Fitting an antibody to a winged helix domain

How do you hold on to a surface that is part grease and part charge? Our target is a winged helix-turn-helix domain-containing protein from Sphaerotilaceae, and the site spans helices, strands and loops. Leucines and alanines lie among glutamates, arginines and lysines, so a binder has to cover nonpolar patches without stranding polar groups away from water. All the structures and binding effects here are computed estimates, and none has been tested by experiment.

The target sequence is: MHQEKRTTPEKEAALKALRNEFIGTDAGTQGQRALAALRLFPLTTFELSRCLDVYHPPARIKELRQAGHNIVTLRETVTTEAGVKHSLGKYVLLREAGEERAA

We start from this antibody Fv: VH: QVQLKESGPGLVQPSQTLSLTCTVSGFSITSSSYNWVRQATGRGLEWMGGVLYSGLTFYNSALKSRLTITRDTSKSQVFLKMHSLQSEDTATYYCARKSPISTKNPSERFAWGQGTTVTVSS VL: DIQMTQSPASLSASLGETVTIECRASEDIEIMVAWYQQKPGKSPQLLIYNAKFLATGVPSRFSGSGSGTQYSLKINSLQSEDVASYFCQHIASLYTTFGGGTKLELK

Modelled complex:
């Protein structure tokens, strides 16, 4: 069983506050919540679904990538108590669409 | 354009309470988080704590016991209070913004004030 | 709290040289690193966000790299205007810390 990393209470509170700023269940609104949160934190699919009500996180991330946002998935290998290795992914926003370039 | 301006007493005696104000212009302070960072002369930057866009506060564990951050959204002001001052608290104090709101210029998401110098002198 | 260890603390170099400043995090900070330049008497100014992306207006002789716990700032072809202190900061959470800084001087 993998139980090593959990969302801190402070991060959970910050994500729920963003959820309350972008109320709605349509895909566009879910994408807005995801993008706002990604400006502040790396996010797992679990955090997107449970803290931000992003019901299909990979689909929303794909849509954001298609809109030109540079979002990477970072992989971390963790070992369960049973000794089995798992890949744990987090989404990281590197650069938004439309950001100004350096000189 | 977001602008941040720190103000405070300049000179304070040991054991007294420091009160600083960060005045924010341009937009409502409920759209971003604001942080306090200090720097002793010739030293590095120390993050002290902040207030999230929701009003939630969070603190550097080393300072938490004597530090309170608040805000007045109607005046677009963020406050820092720190009690039990010592000479080691002599520093320039900065207010800094971190925003979940899109900007085309990343420097505006991470905007800093000019700083206010506080001397704790016995 | 995540600790940021920055090296060297001070650095002396000649015009036109390439310099590298290192920053190590006590745990994986997932590329969410900012670099700042601070000139005497001024507030810090953002140079690089998310490890490698230059802030608006920053010359291309600055570059950032790294992943996991290890990050670097490189200045190619050093110019006199680059004399400053430089700081890294992890930005992956509400709680953030800065590296100890690097004071860059000309020989």
């Amino acid at each position: 069983m993998h139980q090593e990393k959990r969302t801190t209470p402070e991060k959970e509170a910050a994500l729920k506050a963003l959820r309350n700023e972008f109320i709605g269940t349509d895909a566009g609104t879910q994408g807005q919540r995801a993008l706002a949160a990604l400006r502040l934190f790396p996010l797992t699919t679990f955090e997107l679904s449970r803290c931000l009500d992003v019901y299909h996180p990979p689909a929303r991330i794909k849509e954001l990538r298609q809109a030109g946002h540079n979002i990477v998935t970072l992989r971390e290998t963790v070992t369960t108590e049973a000794g089995v290795k798992h890949s744990l992914g987090k989404y990281v926003l590197l650069r938004e669409a439309g950001e100004e370039r350096a000189a | 354009q977001v602008q941040l301006k720190e103000s405070g007493p300049g000179l304070v005696q040991p054991s007294q309470t420091l009160s600083l104000t960060c005045t924010v212009s341009g937009f409502s302070i409920t759209s971003s988080s604001y942080n306090w960072v200090r720097q002793a002369t010739g030293r590095g930057l120390e993050w002290m704590g902040g207030v999230l866009y929701s009003g939630l506060t969070f603190y550097n564990s080393a300072l938490k016991s004597r530090l309170t951050i608040t805000r007045d959204t109607s005046k677009s002001q963020v406050f820092l209070k720190m009690h039990s001052l010592q000479s080691e608290d002599t520093a320039t104090y900065y207010c800094a913004r971190k925003s979940p709101i899109s900007t085309k210029n990343p420097s505006e998401r991470f905007a800093w004030g000019q700083g206010t110098t506080v001397t704790v002198s016995s | 709290d995540i600790q940021m260890t920055q090296s060297p603390a001070s650095l002396s170099a000649s015009l036109g040289e390439t310099v590298t400043i290192e920053c190590r995090a006590s745990e994986d900070i997932e590329i969410m690193v900012a670099w700042y330049q601070q000139k005497p008497g001024k507030s810090p100014q953002l140079l690089i966000y998310n490890a490698k992306f230059l802030a608006t207006g920053v010359p291309s002789r600055f570059s950032g790299s790294g992943s996991g716990t290890q990050y670097s700032l490189k200045i190619n072809s050093l110019q006199s205007e680059d004399v400053a202190s430089y700081f890294c900061q992890h930005i992956a959470s509400l709680y953030t810390t800065f590296g100890g800084g690097t004071k860059l001087e000309l020989k």

Numbering runs sequentially along each chain and follows no antibody scheme. The prefixes H: and L: mark the heavy and light chains, and residues without a prefix belong to the target. Each mutant is compared with the parent sequence, meaning the best design so far.

We begin with L:L94N, and predicted binding is much weaker. In the parent sequence, L:Leu94 in CDR-L3 lies against the target's Glu10 and Phe41. With asparagine, the model finds no reliable placement for the antibody, so we have no new contacts to read. The two side chains are similar in size, which suggests that a polar amide is a poor substitute for hydrocarbon beside the phenylalanine ring. We keep the leucine.

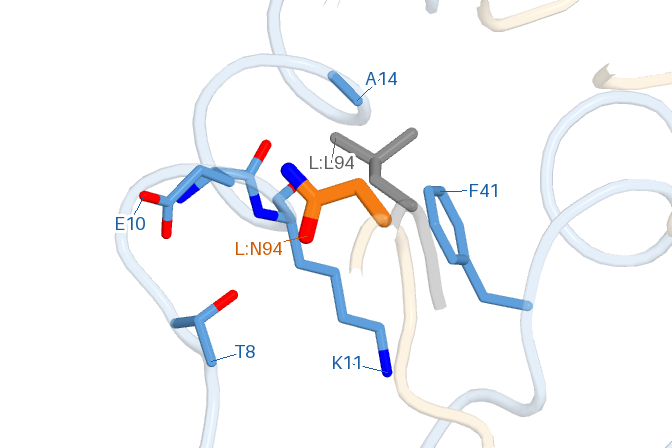
The L:L94N swap near Glu10 and Phe41, with the old side chain in gray, the new one in orange and target residues in blue. These views use one predicted model apiece and draw its polar contacts as dashes; the text counts only contacts that most of the models share.

With H:L52T, the modelled interaction gets far weaker. H:Leu52 in CDR-H2 rests on Ala14, in a target helix, and the threonine version yields no trustworthy arrangement of the complex. Alanine offers only a methyl group, and it may take the reach of leucine to cover it. Threonine is shorter and partly polar, and we leave it behind.

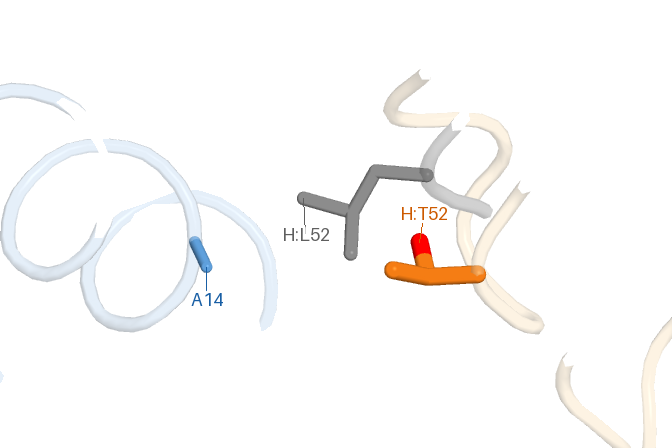
The H:L52T swap beside the target's Ala14.

Now take H:P100I, in CDR-H3. Predicted affinity increases. The proline touches Leu18 and Leu40, and its backbone makes a hydrogen bond to Arg39. Isoleucine keeps that bond and the Leu40 contact but gives up Leu18, while H:Tyr53 gains a contact with Glu21. These contacts do not obviously explain the gain; perhaps removing the proline ring lets the loop settle more comfortably. This mutant becomes the parent sequence.

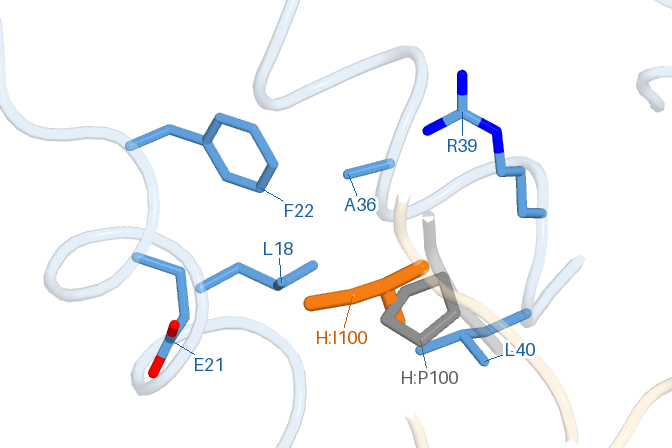
The H:P100I swap, with Leu18, Glu21, Arg39 and Leu40 among the surrounding residues.

The combination H:Y53W/L:M32I/L:L54F comes out behind in the prediction. Tryptophan covers the same Ala17, Leu18, Glu21 and Leu40 as H:Tyr53, but loses its hydrogen bond to the Ala14 backbone. L:Ile32 retains Pro42 and Val92 without reaching Phe41 as methionine does, and L:Phe54 drops the leucine's contact with Ala102. Elsewhere, H:Leu56 meets Ala13 and H:Ser102 bonds to Arg39, while H:Lys98 leaves Leu40 and L:Tyr49 lies less closely against Glu99. We cannot blame any one swap, and we carry none forward.

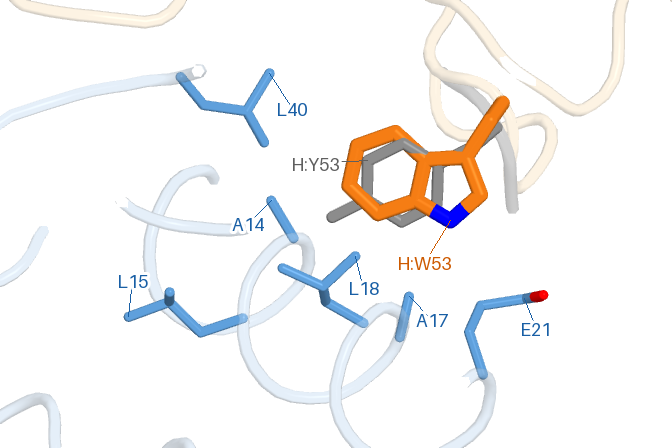
The H:Y53W swap among Ala14, Ala17, Leu18, Glu21 and Leu40.

Next comes a framework swap, L:Y49H, which is strongly disfavored by the calculation. The tyrosine lies against Glu99 and hydrogen-bonds to it. Histidine does neither and touches the target's Leu94 instead. Other contacts shift too: H:Pro106 meets Glu99, and L:Glu30 loses Pro42. A plausible reading is that the shorter ring cannot deliver a hydrogen bond donor to the glutamate. Tyrosine stays.

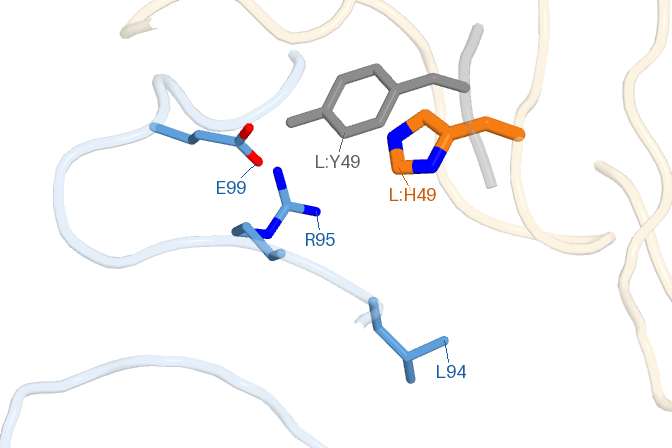
The L:Y49H swap near the target's Leu94, Arg95 and Glu99.

For H:L52G/H:R109E/L:Y95V, predicted affinity decreases sharply. In the parent sequence, H:Leu52 covers Ala14, L:Tyr95 touches Glu10, and H:Arg109 forms salt bridges with Glu96 and Glu99, despite sitting near the positive Arg39. The mutant has no dependable modelled complex. Putting a glutamate among glutamates should be costly, but we have already seen a swap at H:Leu52 do comparable damage alone, so we cannot pin this on the charge reversal. All three swaps are dropped.

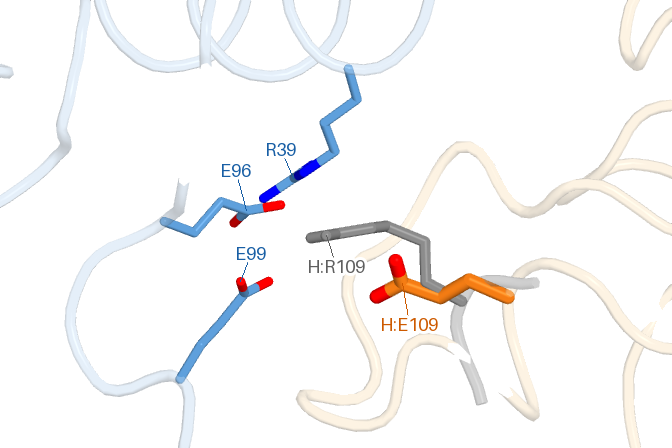
The H:R109E swap with Arg39, Glu96 and Glu99.

L:T56K leaves predicted binding about the same. The threonine, in CDR-L2, only grazes Glu100, Arg101 and Ala102, whereas lysine lies along Glu100 and forms a salt bridge with it. Why no reward? An ion pair near the end of the target chain probably competes with water and pays for restraining flexible side chains. The parent sequence stands.

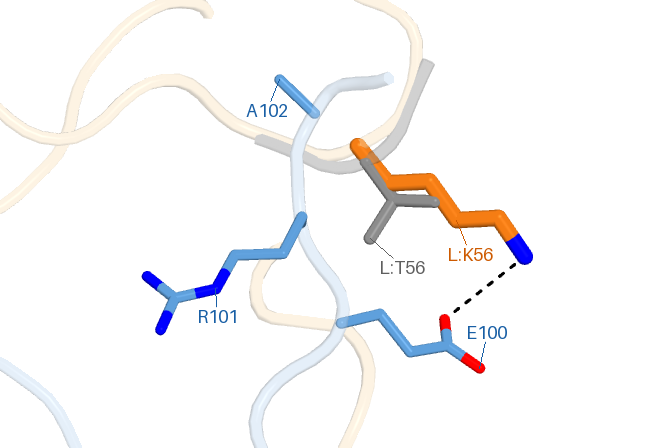
The L:T56K swap beside Glu100, Arg101 and Ala102.

Trimming a CDR-L1 side chain with L:I31V also makes little difference to the prediction. Isoleucine rests on the target's Leu94, while valine just brushes that residue and Val92. L:Met32 also loses Phe41, and L:Ala92 loses Pro42. These contacts seem to contribute little in this setting, but nothing is gained, so the swap is not kept.

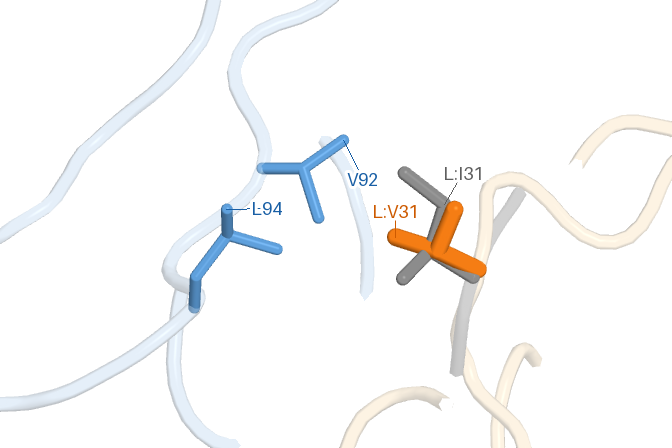
The L:I31V swap next to the target's Val92 and Leu94.

With H:K104R, the modelled interaction is essentially unchanged. This CDR-H3 residue hydrogen-bonds to Glu100 backbone to backbone, and arginine preserves the bond. That makes chemical sense, since either side chain leaves the same main-chain groups available. We stay with lysine.

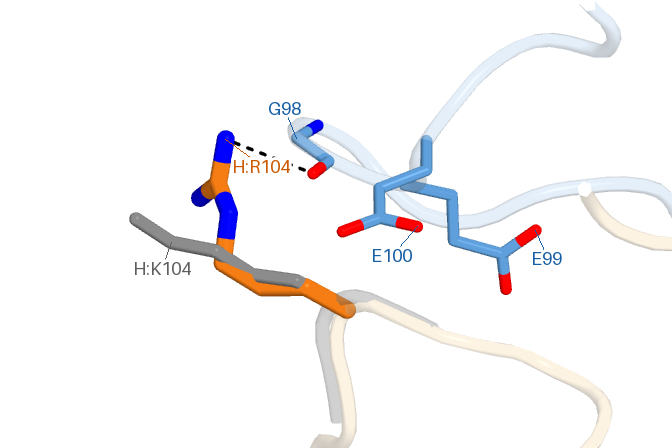
The H:K104R swap alongside Gly98, Glu99 and Glu100.

Predicted binding is weaker for H:I101T/L:I29V/L:A92F. H:Ile101 and its replacement both skim Arg39, and neither residue at L:29 keeps a consistent contact with the target. L:Phe92 touches Pro42, just as alanine does, while L:Met32 loses Val92. The bulky ring may crowd its neighbors, or the other swaps may alter the loops, but the contacts cannot settle which. We discard the set.

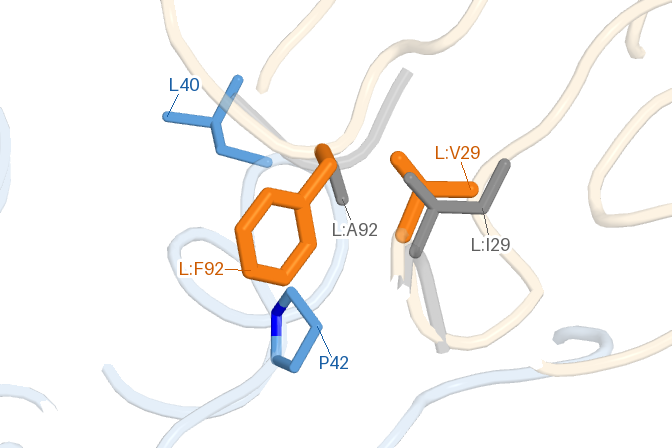
The L:A92F and L:I29V swaps, shown with Leu40 and Pro42.

Then we have L:E30L/L:I31L/L:M32L, which comes out ahead in the prediction. L:Glu30 touches Pro42, Leu74 and Lys90 and forms a salt bridge with the lysine, but it also sits near the like charge of Glu76. Leucine gives up the bridge, removes the repulsion and extends the contact to Val92. L:Leu31 adds Leu74 to its contact with the target's Leu94, and L:Leu32 holds Pro42 and Val92 while releasing Phe41. Elsewhere, H:Tyr53 gains a hydrogen bond to the Leu18 backbone, while H:Lys98 leaves Leu40 and L:Ala92 leaves Pro42.

The likely lesson is that this largely nonpolar face of the strands suits a continuous hydrophobic cover, though the credit belongs to the swaps as a group. Together with H:P100I, they define the new parent sequence.

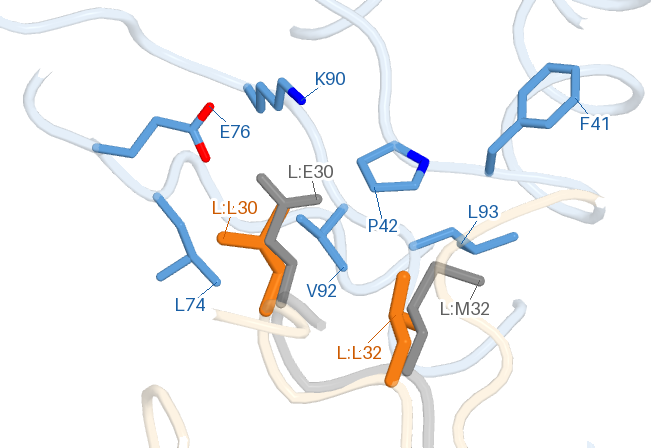
The L:E30L and L:M32L swaps near Phe41, Pro42, Leu74, Glu76, Lys90 and Val92.

The modelled interaction gets weaker with H:I100G/H:I101G/L:Y49R. Glycine at H:100 loses the Leu40 contact and the backbone bond to Arg39, and both glycines only graze that arginine. L:Tyr49, which in this parent sequence hydrogen-bonds to Arg95 and Glu99, gives way to an arginine that pairs with Glu99 and bonds to the target's Leu94 backbone, but brings positive charge close to Arg95. H:Tyr53 also loses some of its hold on the helix. A floppier loop and charge repulsion are both possible causes, and we keep none of these swaps.

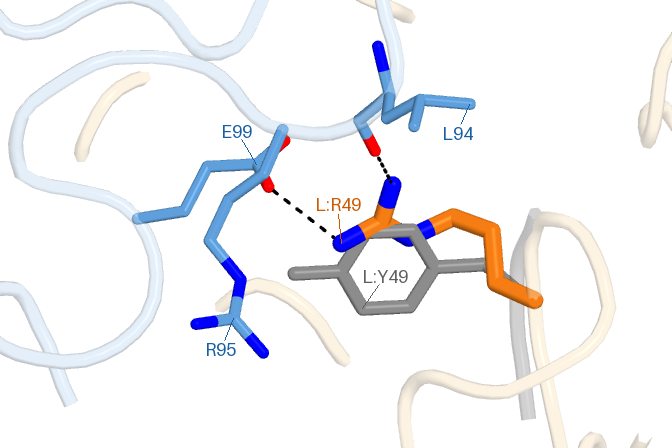
The L:Y49R swap among the target's Leu94, Arg95 and Glu99.

What about H:Y53G? Predicted affinity hardly moves. The tyrosine hydrogen-bonds to the backbones of Ala14 and Leu18 and lies against Ala17, Leu18, Glu21 and Leu40. Glycine has no lasting contact at all, and L:Thr56 loses a hydrogen bond to Glu100 as well. The contacts do not explain this tolerance, which warns us that a well-connected residue can be dispensable. The parent sequence keeps its tyrosine.

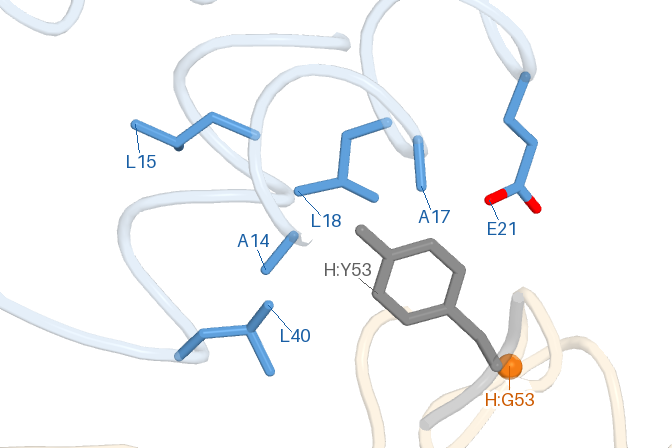
The H:Y53G swap facing Ala14, Ala17, Leu18, Glu21 and Leu40.

H:S107L comes out level in the prediction. Neither serine nor leucine at this CDR-H3 position stays in touch with the target, so the extra hydrocarbon presumably has nothing there to cover. We retain serine.

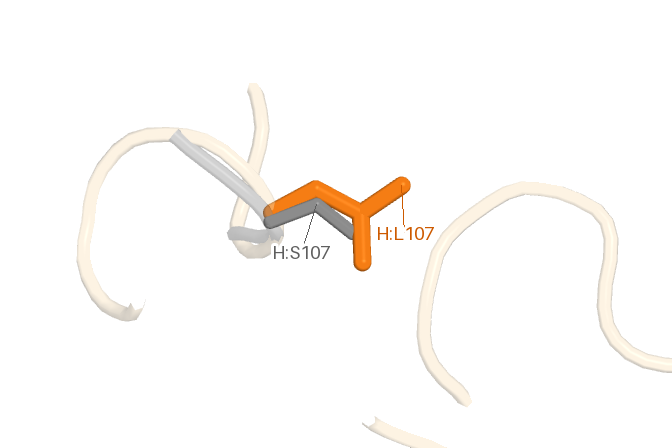
The H:S107L swap, with no target residue near enough to be drawn.

In CDR-H1, H:S33N is neither favored nor disfavored by the calculation. Serine makes no regular contact, and asparagine only just reaches Leu40. A glancing encounter between an amide and a leucine would be expected to offer little, and the swap is not adopted.

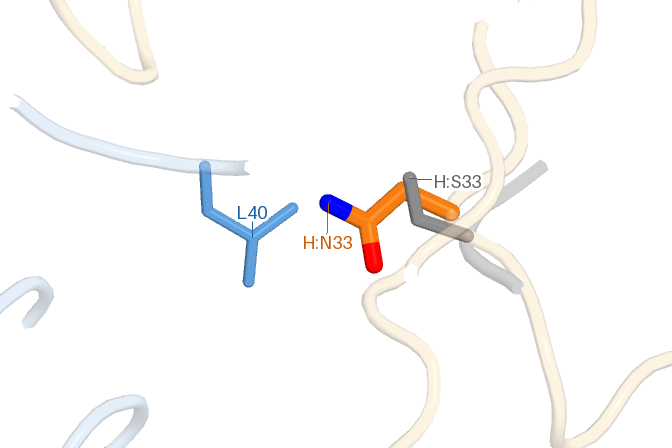
The H:S33N swap near Leu40.

The best design overall therefore carries H:P100I/L:E30L/L:I31L/L:M32L. Its predicted binding is much stronger than that of the starting antibody, and its interface is modelled with confidence.

Here is its sequence: VH: QVQLKESGPGLVQPSQTLSLTCTVSGFSITSSSYNWVRQATGRGLEWMGGVLYSGLTFYNSALKSRLTITRDTSKSQVFLKMHSLQSEDTATYYCARKSIISTKNPSERFAWGQGTTVTVSS VL: DIQMTQSPASLSASLGETVTIECRASEDILLLVAWYQQKPGKSPQLLIYNAKFLATGVPSRFSGSGSGTQYSLKINSLQSEDVASYFCQHIASLYTTFGGGTKLELK

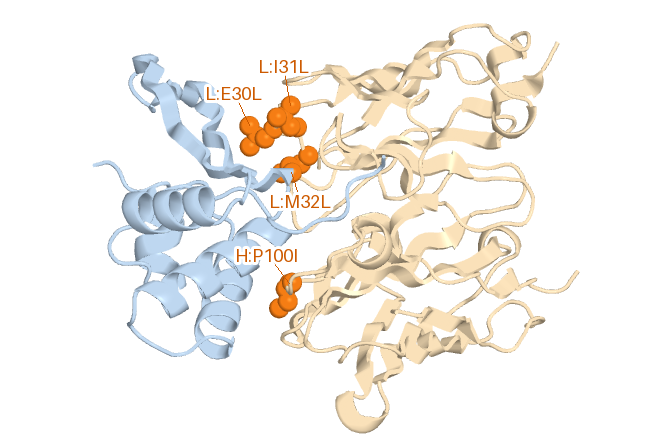
The whole final complex, with the target in pale blue, the binder in pale orange and side chains that differ from the start as orange spheres.

So what does this target want? The predictions favor hydrophobic side chains on its nonpolar patches: leucine at H:52 over Ala14, leucine at L:94 against Phe41, isoleucine at H:100 against Leu40, and leucines at L:30 to L:32, taken together, across Pro42, Leu74, Val92 and the target's Leu94. On the polar side, they favor tyrosine at L:49, within hydrogen-bonding reach of Glu99. The best model also pairs H:Arg109 with Glu96 and Glu99 and bonds L:Asn50 to the strand backbone, although neither residue is tested alone.

The calculation argues against polar replacements for H:Leu52 and L:Leu94 and against histidine at L:49. It suggests, less directly, avoiding an acid near Glu76 or a run of glycines in CDR-H3. And it gives little reward for an extra salt bridge to Glu100 or for hydrocarbon that never meets the target.